# Designing a minibinder against a bacterial Mrr domain protein

The target was a bacterial protein containing a type IV restriction endonuclease Mrr domain, and the binder was a helical miniprotein of 69 residues.

Target sequence: MLPSGEATPDELLRSSHRAIGDALAADLLARVRDASPLFFEELIVELLIGMGYGGTSENAGKAIGKSGDDGVDGVIDQDPLGVDQIYVQAKRNREGNNIGAGAIRDFFGALNLKKAQKGIFFTTASFTSSAIQTAENLGIRIVLIDGQRLAELMLRYNIGCEDEEILHLKKVDEEFFER

Starting binder: MKNEFEQFLEAPDEELEGALEAAEARFEADPSLANIGGRVHLRTLLRVAQAKRNERLREAVKRVLERWQ

A model of the two together, with the target as the first chain:
């Protein structure tokens, strides 16, 4: 008789895998916050290329430039022909030093001046609720990526990390046995 | 159309070795080309080598990156 409420081996494996990933994401974010401004600039370009934006590393590297001591911005191509362009801004903030609505309005203004169709705003911190609401109310598609999501993207695309082991979970091939 | 990472991932290892040699030659001829874009190009090769489990290429790319940091 199995005890009530006890996690199965499958549930334990999956929950442990999530916990390991969460801890790694937190570690990645802390390292990004502690790194040099040049590292941060390279990271944003590398992440965008890894996710399928910006075309070539050289073009993306030219398009994304320093903005202050702890930030970068620029216009990149979403597609190889450059039909759609994205205005990107990233700010490296300490935890708790969150991005407010004013920064989103400034971002929106810059996006329009550069005539980009869409925008992505990265931060190593978070966005205030007023910043999120402002982005939602603006007439241009604006995607906000906070520090937790940034680290999750780094993990997903192997930016700053690599596969250590791959475990192949298997299940019964029911069709094999139904013949 | 595929981006730089996807194109490298599909390429044979010989082509990737050639890309590394070409990048190194460009940096030697003009060190200013080891800028953000040039270094990200090498890091893209590094990630592809990791994905393909090609340890020789991975280490070769790491040595060039360390030289041009």
């Amino acid at each position: 008789m199995l005890p009530s409420g006890e996690a199965t081996p499958d549930e334990l494996l999956r929950s442990s895998h999530r916990a390991i990933g969460d801890a790694l994401a937190a570690d990645l974010l802390a390292r990004v916050r502690d790194a040099s401004p040049l590292f941060f600039e390279e990271l944003i370009v590398e992440l965008l290329i890894g996710m399928g934006y910006g075309g070539t590393s050289e073009n993306a590297g030219k398009a994304i430039g320093k903005s202050g001591d702890d930030g970068v911005d620029g216009v990149i191509d979403q597609d190889p022909l450059g039909v759609d362009q994205i205005y990107v801004q990233a700010k490296r903030n300490r935890e708790g030093n969150n991005i407010g609505a004013g920064a989103i309005r400034d971002f929106f203004g810059a996006l329009n001046l550069k005539k980009a169709q869409k925008g992505i705003f990265f931060t190593t911190a978070s966005f205030t609720s007023s910043a999120i609401q402002t982005a939602e109310n603006l007439g241009i598609r604006i995607v906000l990526i906070d520090g937790q999501r940034l680290a999750e993207l780094m993990l997903r695309y192997n930016i700053g990390c690599e596969d250590e082991e791959i475990l192949h979970l298997k299940k019964v091939d029911e069709e094999f046995f139904e013949r | 159309m595929k981006n730089e990472f996807e194109q490298f991932l599909e390429a044979p290892d010989e082509e990737l070795e050639g890309a590394l040699e070409a990048a190194e030659a460009r940096f030697e001829a003009d060190p200013s080309l080891a800028n953000i874009g040039g270094r990200v190009h090498l890091r893209t090769l590094l990630r592809v080598a990791q994905a393909k489990r090609n340890e020789r290429l991975r280490e070769a790319v790491k040595r060039v990156l360390e030289r041009w940091q």

The target's site combined a helical surface, where Leu38, Val45 and Ile49 lay among the acidic Glu41, Glu42 and Glu46, with the stretch from Gly52 to Glu58 and outlying patches at Pro80 and from Tyr157 to Glu162. The binder approached it mainly through its N-terminus and helix 3.

All structures and outcomes here came from computation, not from measurement. Each mutant was built on the running best and compared with it.

## Gly37→His/Val40→Ser/His41→Gln

In binder helix 3, Val40 packed against the target's Glu42, Val45, Glu46 and Ser57. Gly37 and His41 only grazed the target near Ser57.

The model predicted greatly impaired binding and found no reliable pose. Serine may have been too small and polar to replace valine, or histidine too bulky for the glycine's place, but the effects could not be separated.

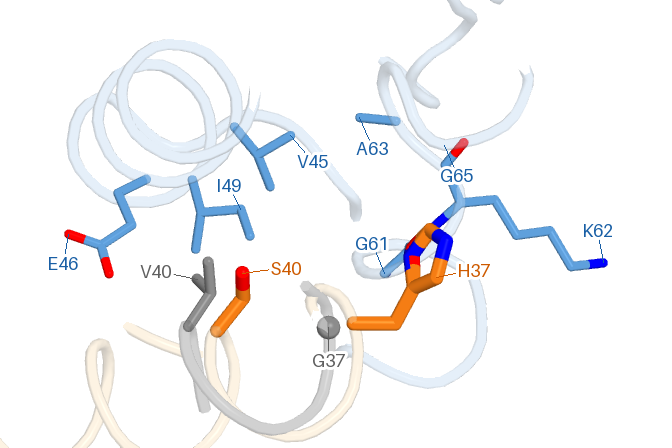
Val40→Ser and Gly37→His near target Val45, Glu46, Ile49 and Gly61, with old side chains gray, new ones orange and target residues blue. Here and below, any dashes link polar atoms that lie close in one sampled model; a bond that most other predictions lack is treated as absent in the text.

## Asn3→His/His41→Leu/Arg47→Ser

The binder's Asn3, in the N-terminal loop, hydrogen-bonded to the backbone of target Ile49 and lay against Gly52. In helix 3, His41 brushed target Ser57, while Arg47 bonded to the backbone of target Tyr157 and rested on Ile159.

The computed call on binding was strongly unfavorable, and the complex could not be modelled with confidence. Histidine may not have reproduced asparagine's bonding geometry, and serine probably lacked arginine's reach.

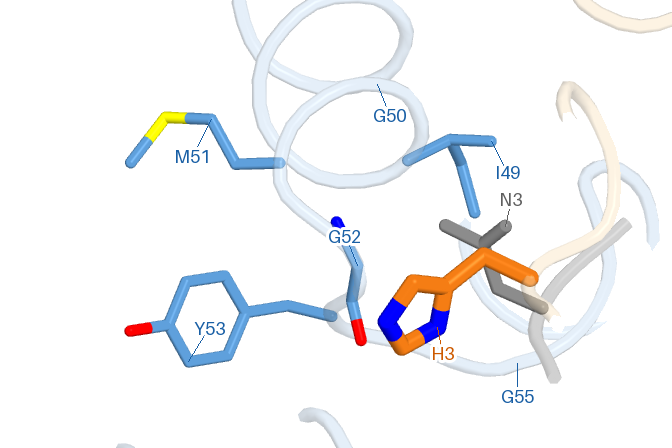
Asn3→His beside target Ile49, Gly52, Tyr53 and Gly55.

## Arg39→Tyr/Arg43→Tyr

These binder arginines, one turn apart on helix 3, formed salt bridges with target Glu42 and Glu46, respectively.

Binding was expected to be far weaker than the running best's, and no dependable pose emerged. Tyrosine is uncharged, so the mutant had probably lost its electrostatic match to this acidic surface.

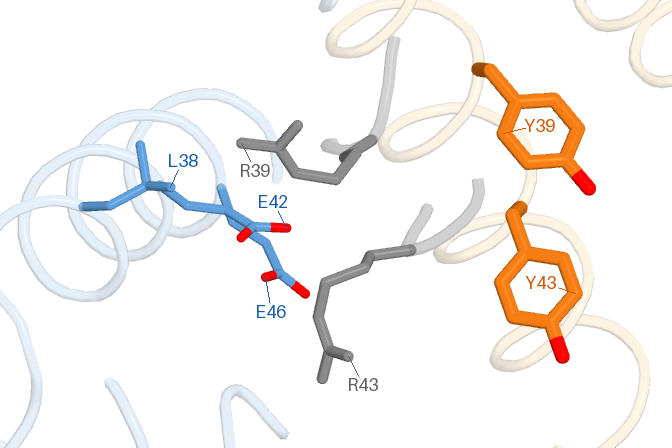
Arg43→Tyr and Arg39→Tyr, overlaid on the earlier design's pose, near target Leu38, Glu42 and Glu46.

## Asn35→Asp

The binder's Asn35 sat in the loop just before helix 3 and had no lasting contact with the target.

Predicted binding improved greatly, and this mutant became the running best. Asp35 also stayed clear of the target, but binder Asn3 gained a hydrogen bond to the backbone of target Tyr53, and binder Phe5 settled against target Ile49 and Gly50. Aspartate is well suited to capping the start of a helix, so it may have helped indirectly by steadying helix 3.

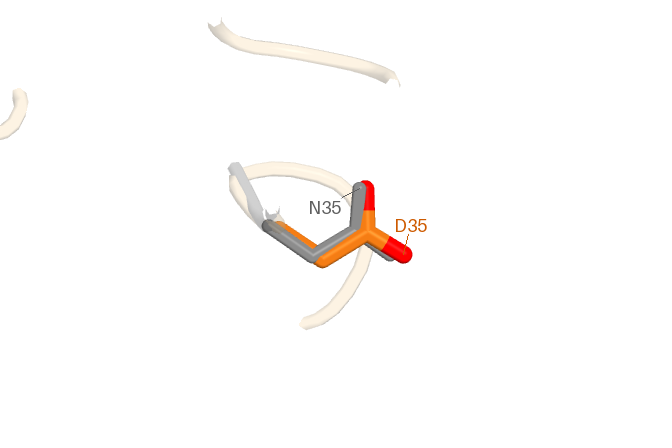
Asn35→Asp, with no target residue near enough to be drawn.

## Arg43→Val/Arg53→Gly/Arg67→Lys

The binder's Arg43 lay along target Glu46 and paired with its charge. Its loop residue Arg53 scarcely reached target Ile166, and Arg67, in helix 4, had no stable target contact.

The prediction for binding was highly unfavorable, with no trustworthy placement of the binder. Losing the Arg43 salt bridge was the likeliest cause, although glycine could also have loosened the loop.

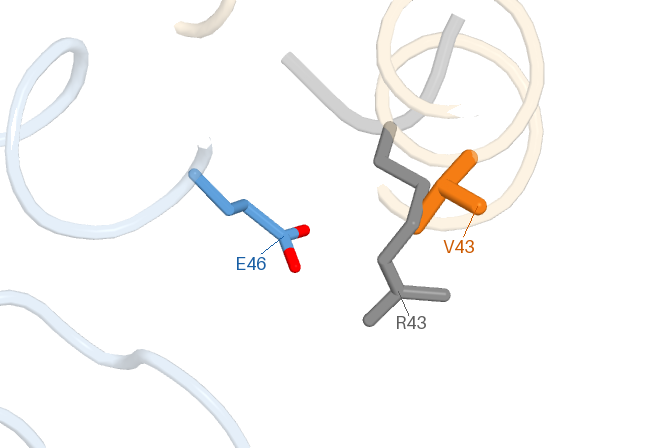
Arg43→Val beside target Glu46.

## Glu4→Pro/Gln50→Phe

Glu4, at the start of binder helix 1, packed against target Thr56 and Ser57, hydrogen-bonded to Ser57, and made a backbone-to-backbone hydrogen bond with Gly55. The binder's Gln50, in helix 3, bonded to target Glu162.

We would expect much weaker binding from this mutant, whose pose remained uncertain. Proline has no backbone NH, and neither new side chain can hydrogen-bond, so both polar attachments may have suffered.

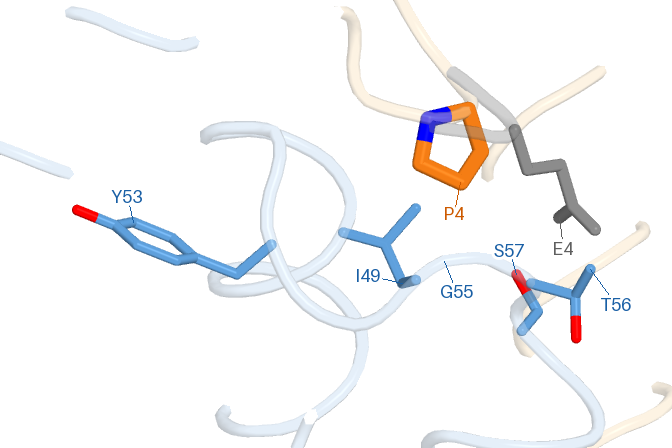
Glu4→Pro, superposed on the earlier design's pose, near target Gly55, Thr56 and Ser57.

## Ile36→Trp

Ile36, at the start of binder helix 3, nestled against target Leu38, Glu41, Glu42 and Val45.

Modelled binding was severely impaired. Tryptophan kept those neighbors and also reached target Gly61, Ile64 and Gly65, while binder His41 gained a hydrogen bond to target Ser57. However, the binder lost packing between its Glu4 and target Ser57, packing between its Val40 and target Glu46, and the bond from its Gln50 to target Glu162. The large ring probably shifted the binder, gaining local contact at the expense of the overall fit.

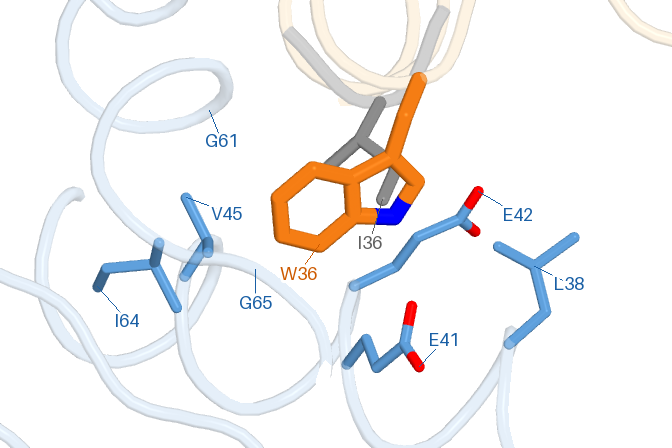
Ile36→Trp among target Leu38, Glu41, Glu42, Val45 and Ile64.

## His41→Lys/Arg67→Lys

The binder's His41 made only glancing contact with target Ser57, and its Arg67 had no regular partner on the target.

The computed effect on binding was favorable, and both mutations entered the running best. Lys41 formed a salt bridge with target Glu58, while Lys67 remained off the interface. The new charge pair was a plausible source of the gain, though neither mutation was tested alone.

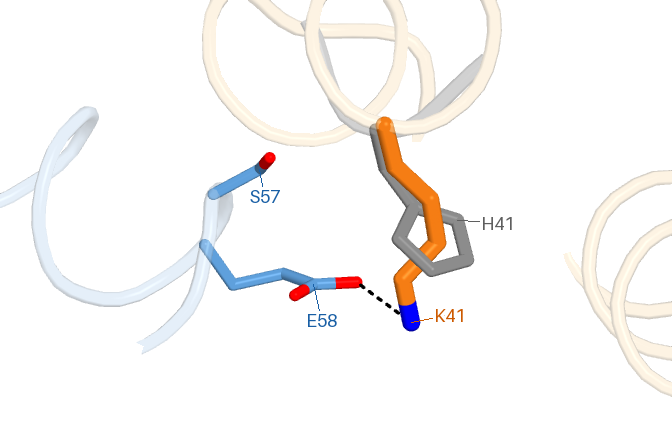
His41→Lys near target Ser57 and Glu58.

## Arg26→Leu/Lys41→Leu

Arg26 in binder helix 2 and Lys41 in helix 3 both formed salt bridges with target Glu58.

Expected binding fell far below the running best's. Leu26 had no persistent target contact, and Leu41 merely skimmed target Ser57. Removing both positive partners of target Glu58 at once probably mattered, although this did not show that each was needed.

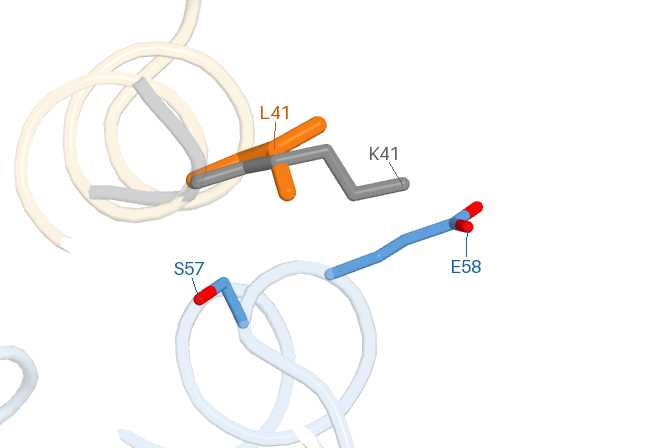
Lys41→Leu near target Ser57 and Glu58.

## Ile36→Val

This mutation shortened the binder side chain that packed against target Leu38, Glu41, Glu42 and Val45.

The model indicated essentially unaltered binding, so the running best kept isoleucine. Valine no longer reached target Leu38 but retained the other neighbors. Taken with the tryptophan mutant, this suggested that a compact, branched hydrophobic residue was enough here.

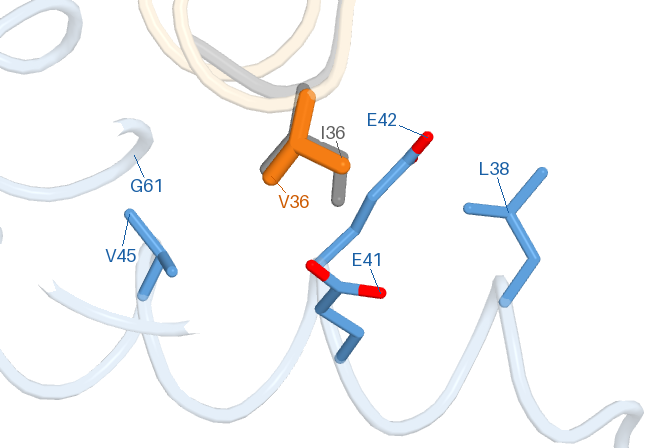
Ile36→Val among target Leu38, Glu41, Glu42 and Val45.

## Leu33→Ala/Lys41→Met/Gln50→Arg

The binder's Leu33 lay in a loop without sustained target contact. Its Lys41 paired with target Glu58, and its Gln50 by now only brushed target Glu162.

The predicted effect on binding was favorable, and all three mutations were carried forward. Arg50 packed against target Glu162 and formed a salt bridge with it, while binder Arg58 lost its own bridge to that glutamate. Ala33 stayed off the interface, and Met41 only grazed target Ser57.

The new pairing at target Glu162 may have driven the gain, but no mutant isolated it. A positive charge at binder position 41 was evidently dispensable in this combination, which retained Arg26.

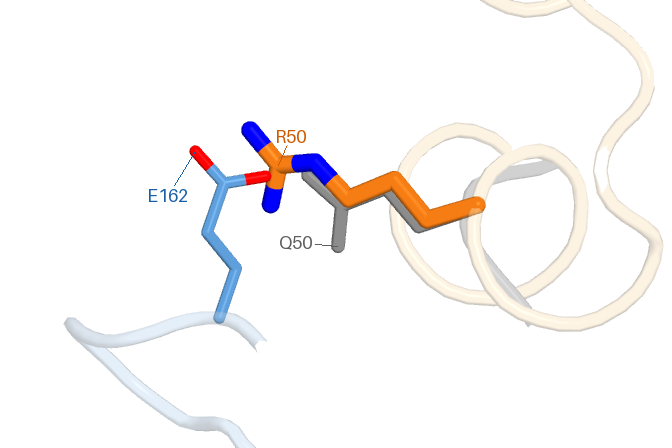
Gln50→Arg beside target Glu162.

## Glu4→Gly/Arg43→Ala

The binder's Glu4 held the target stretch from Gly55 to Ser57, and its Arg43 now bridged both target Glu42 and Glu46.

Binding was expected to be much weaker than the running best's, and the model settled on no convincing pose. Stripping these side chains probably weakened two separate anchors together.

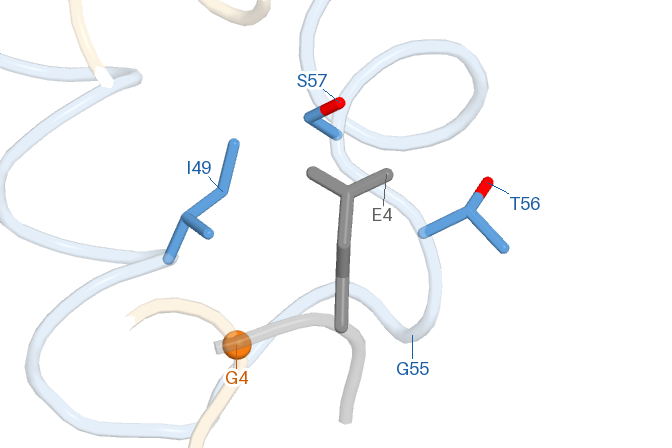
Glu4→Gly near target Gly55, Thr56 and Ser57.

## Glu4→His/Arg47→Thr/Arg53→Leu

The binder's Glu4 hydrogen-bonded to target Gly55 and Ser57. Its Arg47 lay against target Glu46 and Ile159, forming a salt bridge with the glutamate, while its Arg53 hardly met target Ile166.

The model reported sharply impaired binding, without a credible pose. Threonine lacks arginine's length and charge, and histidine may have fitted poorly against target Ser57. Either could have accounted for the decline.

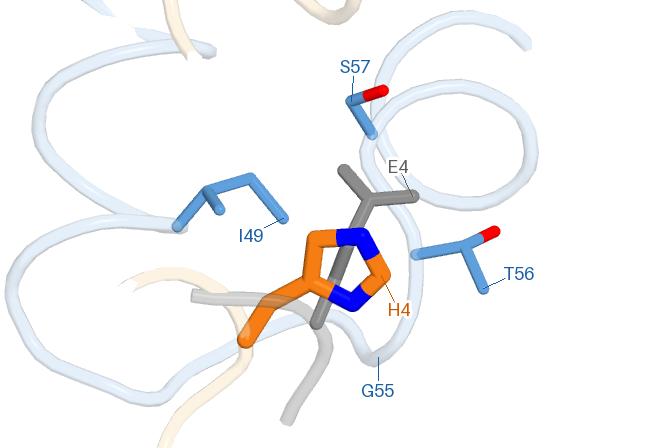
Glu4→His near target Gly55, Thr56 and Ser57.

## Phe5→Tyr/Val40→Pro

Phe5, in binder helix 1, rested on target Ile49 and Gly50. The binder's Val40 contacted target Val45, Glu46 and Ser57.

The computed verdict on binding was strongly unfavorable. Tyr5 kept only target Ile49, and Pro40 exchanged target Ser57 for Glu42. Binder Ile36 left target Leu38, Glu41 and Glu42 and met Lys62. Proline disrupts a helix's backbone hydrogen bonding and may have distorted helix 3, though the tyrosine could also have contributed.

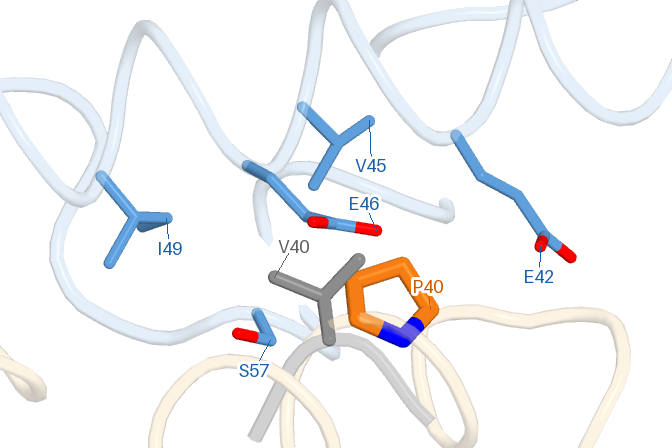
Val40→Pro among target Glu42, Val45, Glu46 and Ser57.

## Met1→Ile

The binder's first residue lay against target Pro80.

We would expect this mutant to bind far more weakly than the running best. Isoleucine still touched target Pro80, but binder Asn3 lost its contacts with target Tyr53 and Gly55, and binder Glu4 lost its backbone bond to target Gly55. New bonds, from binder Asn3 to the backbone of target Gly50 and from binder Arg47 to that of target Tyr157, apparently did not compensate. Branching close to the backbone may have displaced the N-terminus where flexible methionine had fitted.

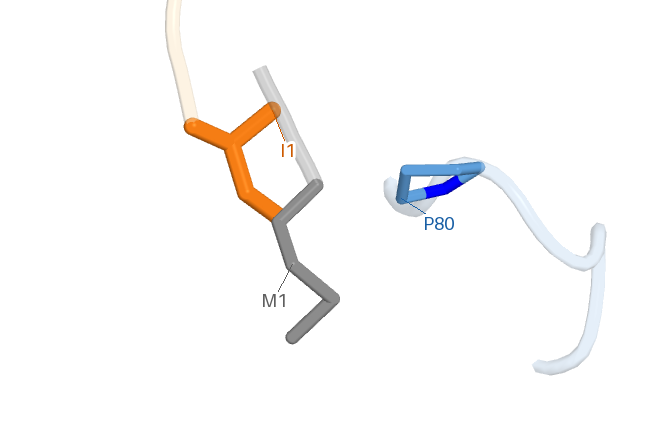
Met1→Ile beside target Pro80.

## Phe5→Tyr/Arg39→Lys/Arg47→Trp

The binder's Phe5 covered target Ile49 and Gly50, and its Arg39 paired with target Glu42. Its Arg47 paired with target Glu46 and leaned on Ile159.

Predicted binding dropped steeply, and no pose was well supported. Lysine preserved the positive charge, whereas tryptophan traded a charge for a rigid ring. That made Arg47→Trp a likely suspect, though Phe5→Tyr had also appeared in an earlier unfavorable mutant.

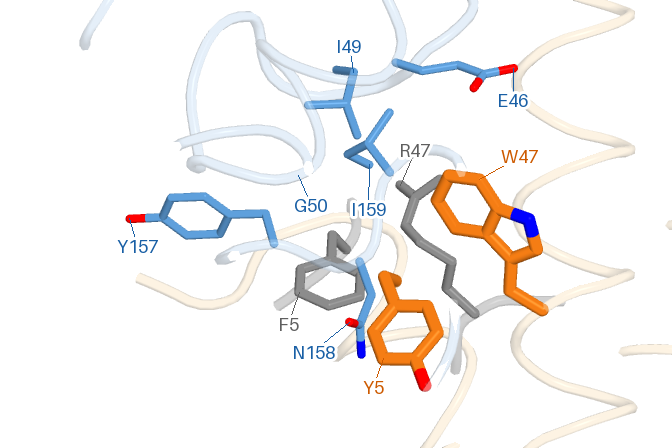
Arg47→Trp and Phe5→Tyr near target Glu46, Ile49, Gly50 and Ile159.

## Arg43→Val

The binder's Arg43 packed along target Glu46 and formed salt bridges with both Glu42 and Glu46.

The model's call on binding was highly unfavorable. Valine made only marginal contact with target Glu46, and the distant binder Asn3 lost its hold on target Ile49, Gly52 and Tyr53, bonding to the Gly50 backbone instead. Because this mutation stood alone, it suggested that the long, positive side chain helped position the whole binder, consistent with the tyrosine and alanine mutants.

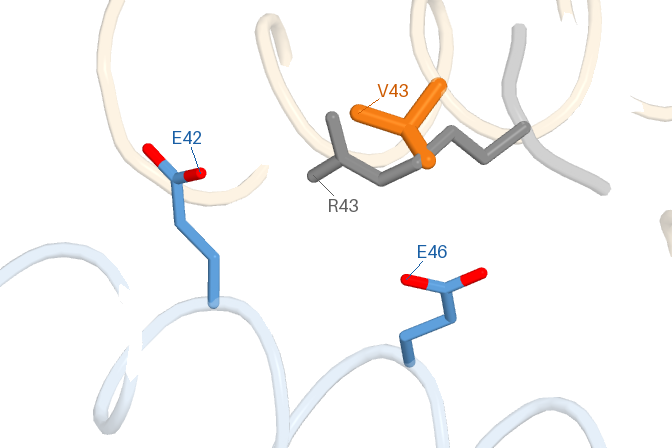
Arg43→Val near target Glu42 and Glu46.

## The overall best and what the predictions favored

The overall best carried Leu33→Ala/Asn35→Asp/His41→Met/Gln50→Arg/Arg67→Lys. Its interface was modelled with confidence, and its predicted binding was far better than the starting design's.

Final binder: MKNEFEQFLEAPDEELEGALEAAEARFEADPSAADIGGRVMLRTLLRVARAKRNERLREAVKRVLEKWQ

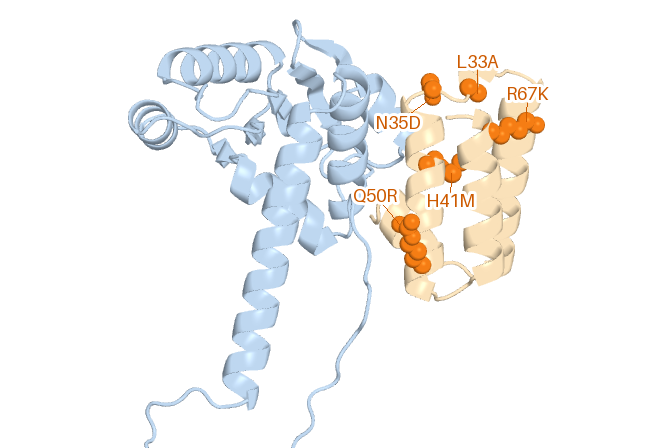
The final complex, with the target pale blue, the binder pale orange and side chains that differ from the start as orange spheres.

The predictions favored long, positive side chains along binder helix 3: Arg39, Arg43 and Arg47 facing target Glu42 and Glu46, and Arg50 facing target Glu162. The evidence was clearest for Arg43. Beside them, compact hydrophobic residues suited the surface around target Val45, with isoleucine or valine at binder position 36 and valine at 40.

At the binder's N-terminus, the predictions favored keeping Met1 on target Pro80, the polar Asn3 and Glu4 along the target stretch from Ile49 to Ser57, and Phe5 on target Ile49 and Gly50. Off the interface, they favored aspartate at binder position 35, possibly as a helix cap.

They argued against tryptophan at binder position 36, isoleucine at position 1 and loss of the charge at 43. Less certainly, since these mutations came in combinations, they disfavored proline at binder positions 4 and 40 and the removal of both positive partners of target Glu58.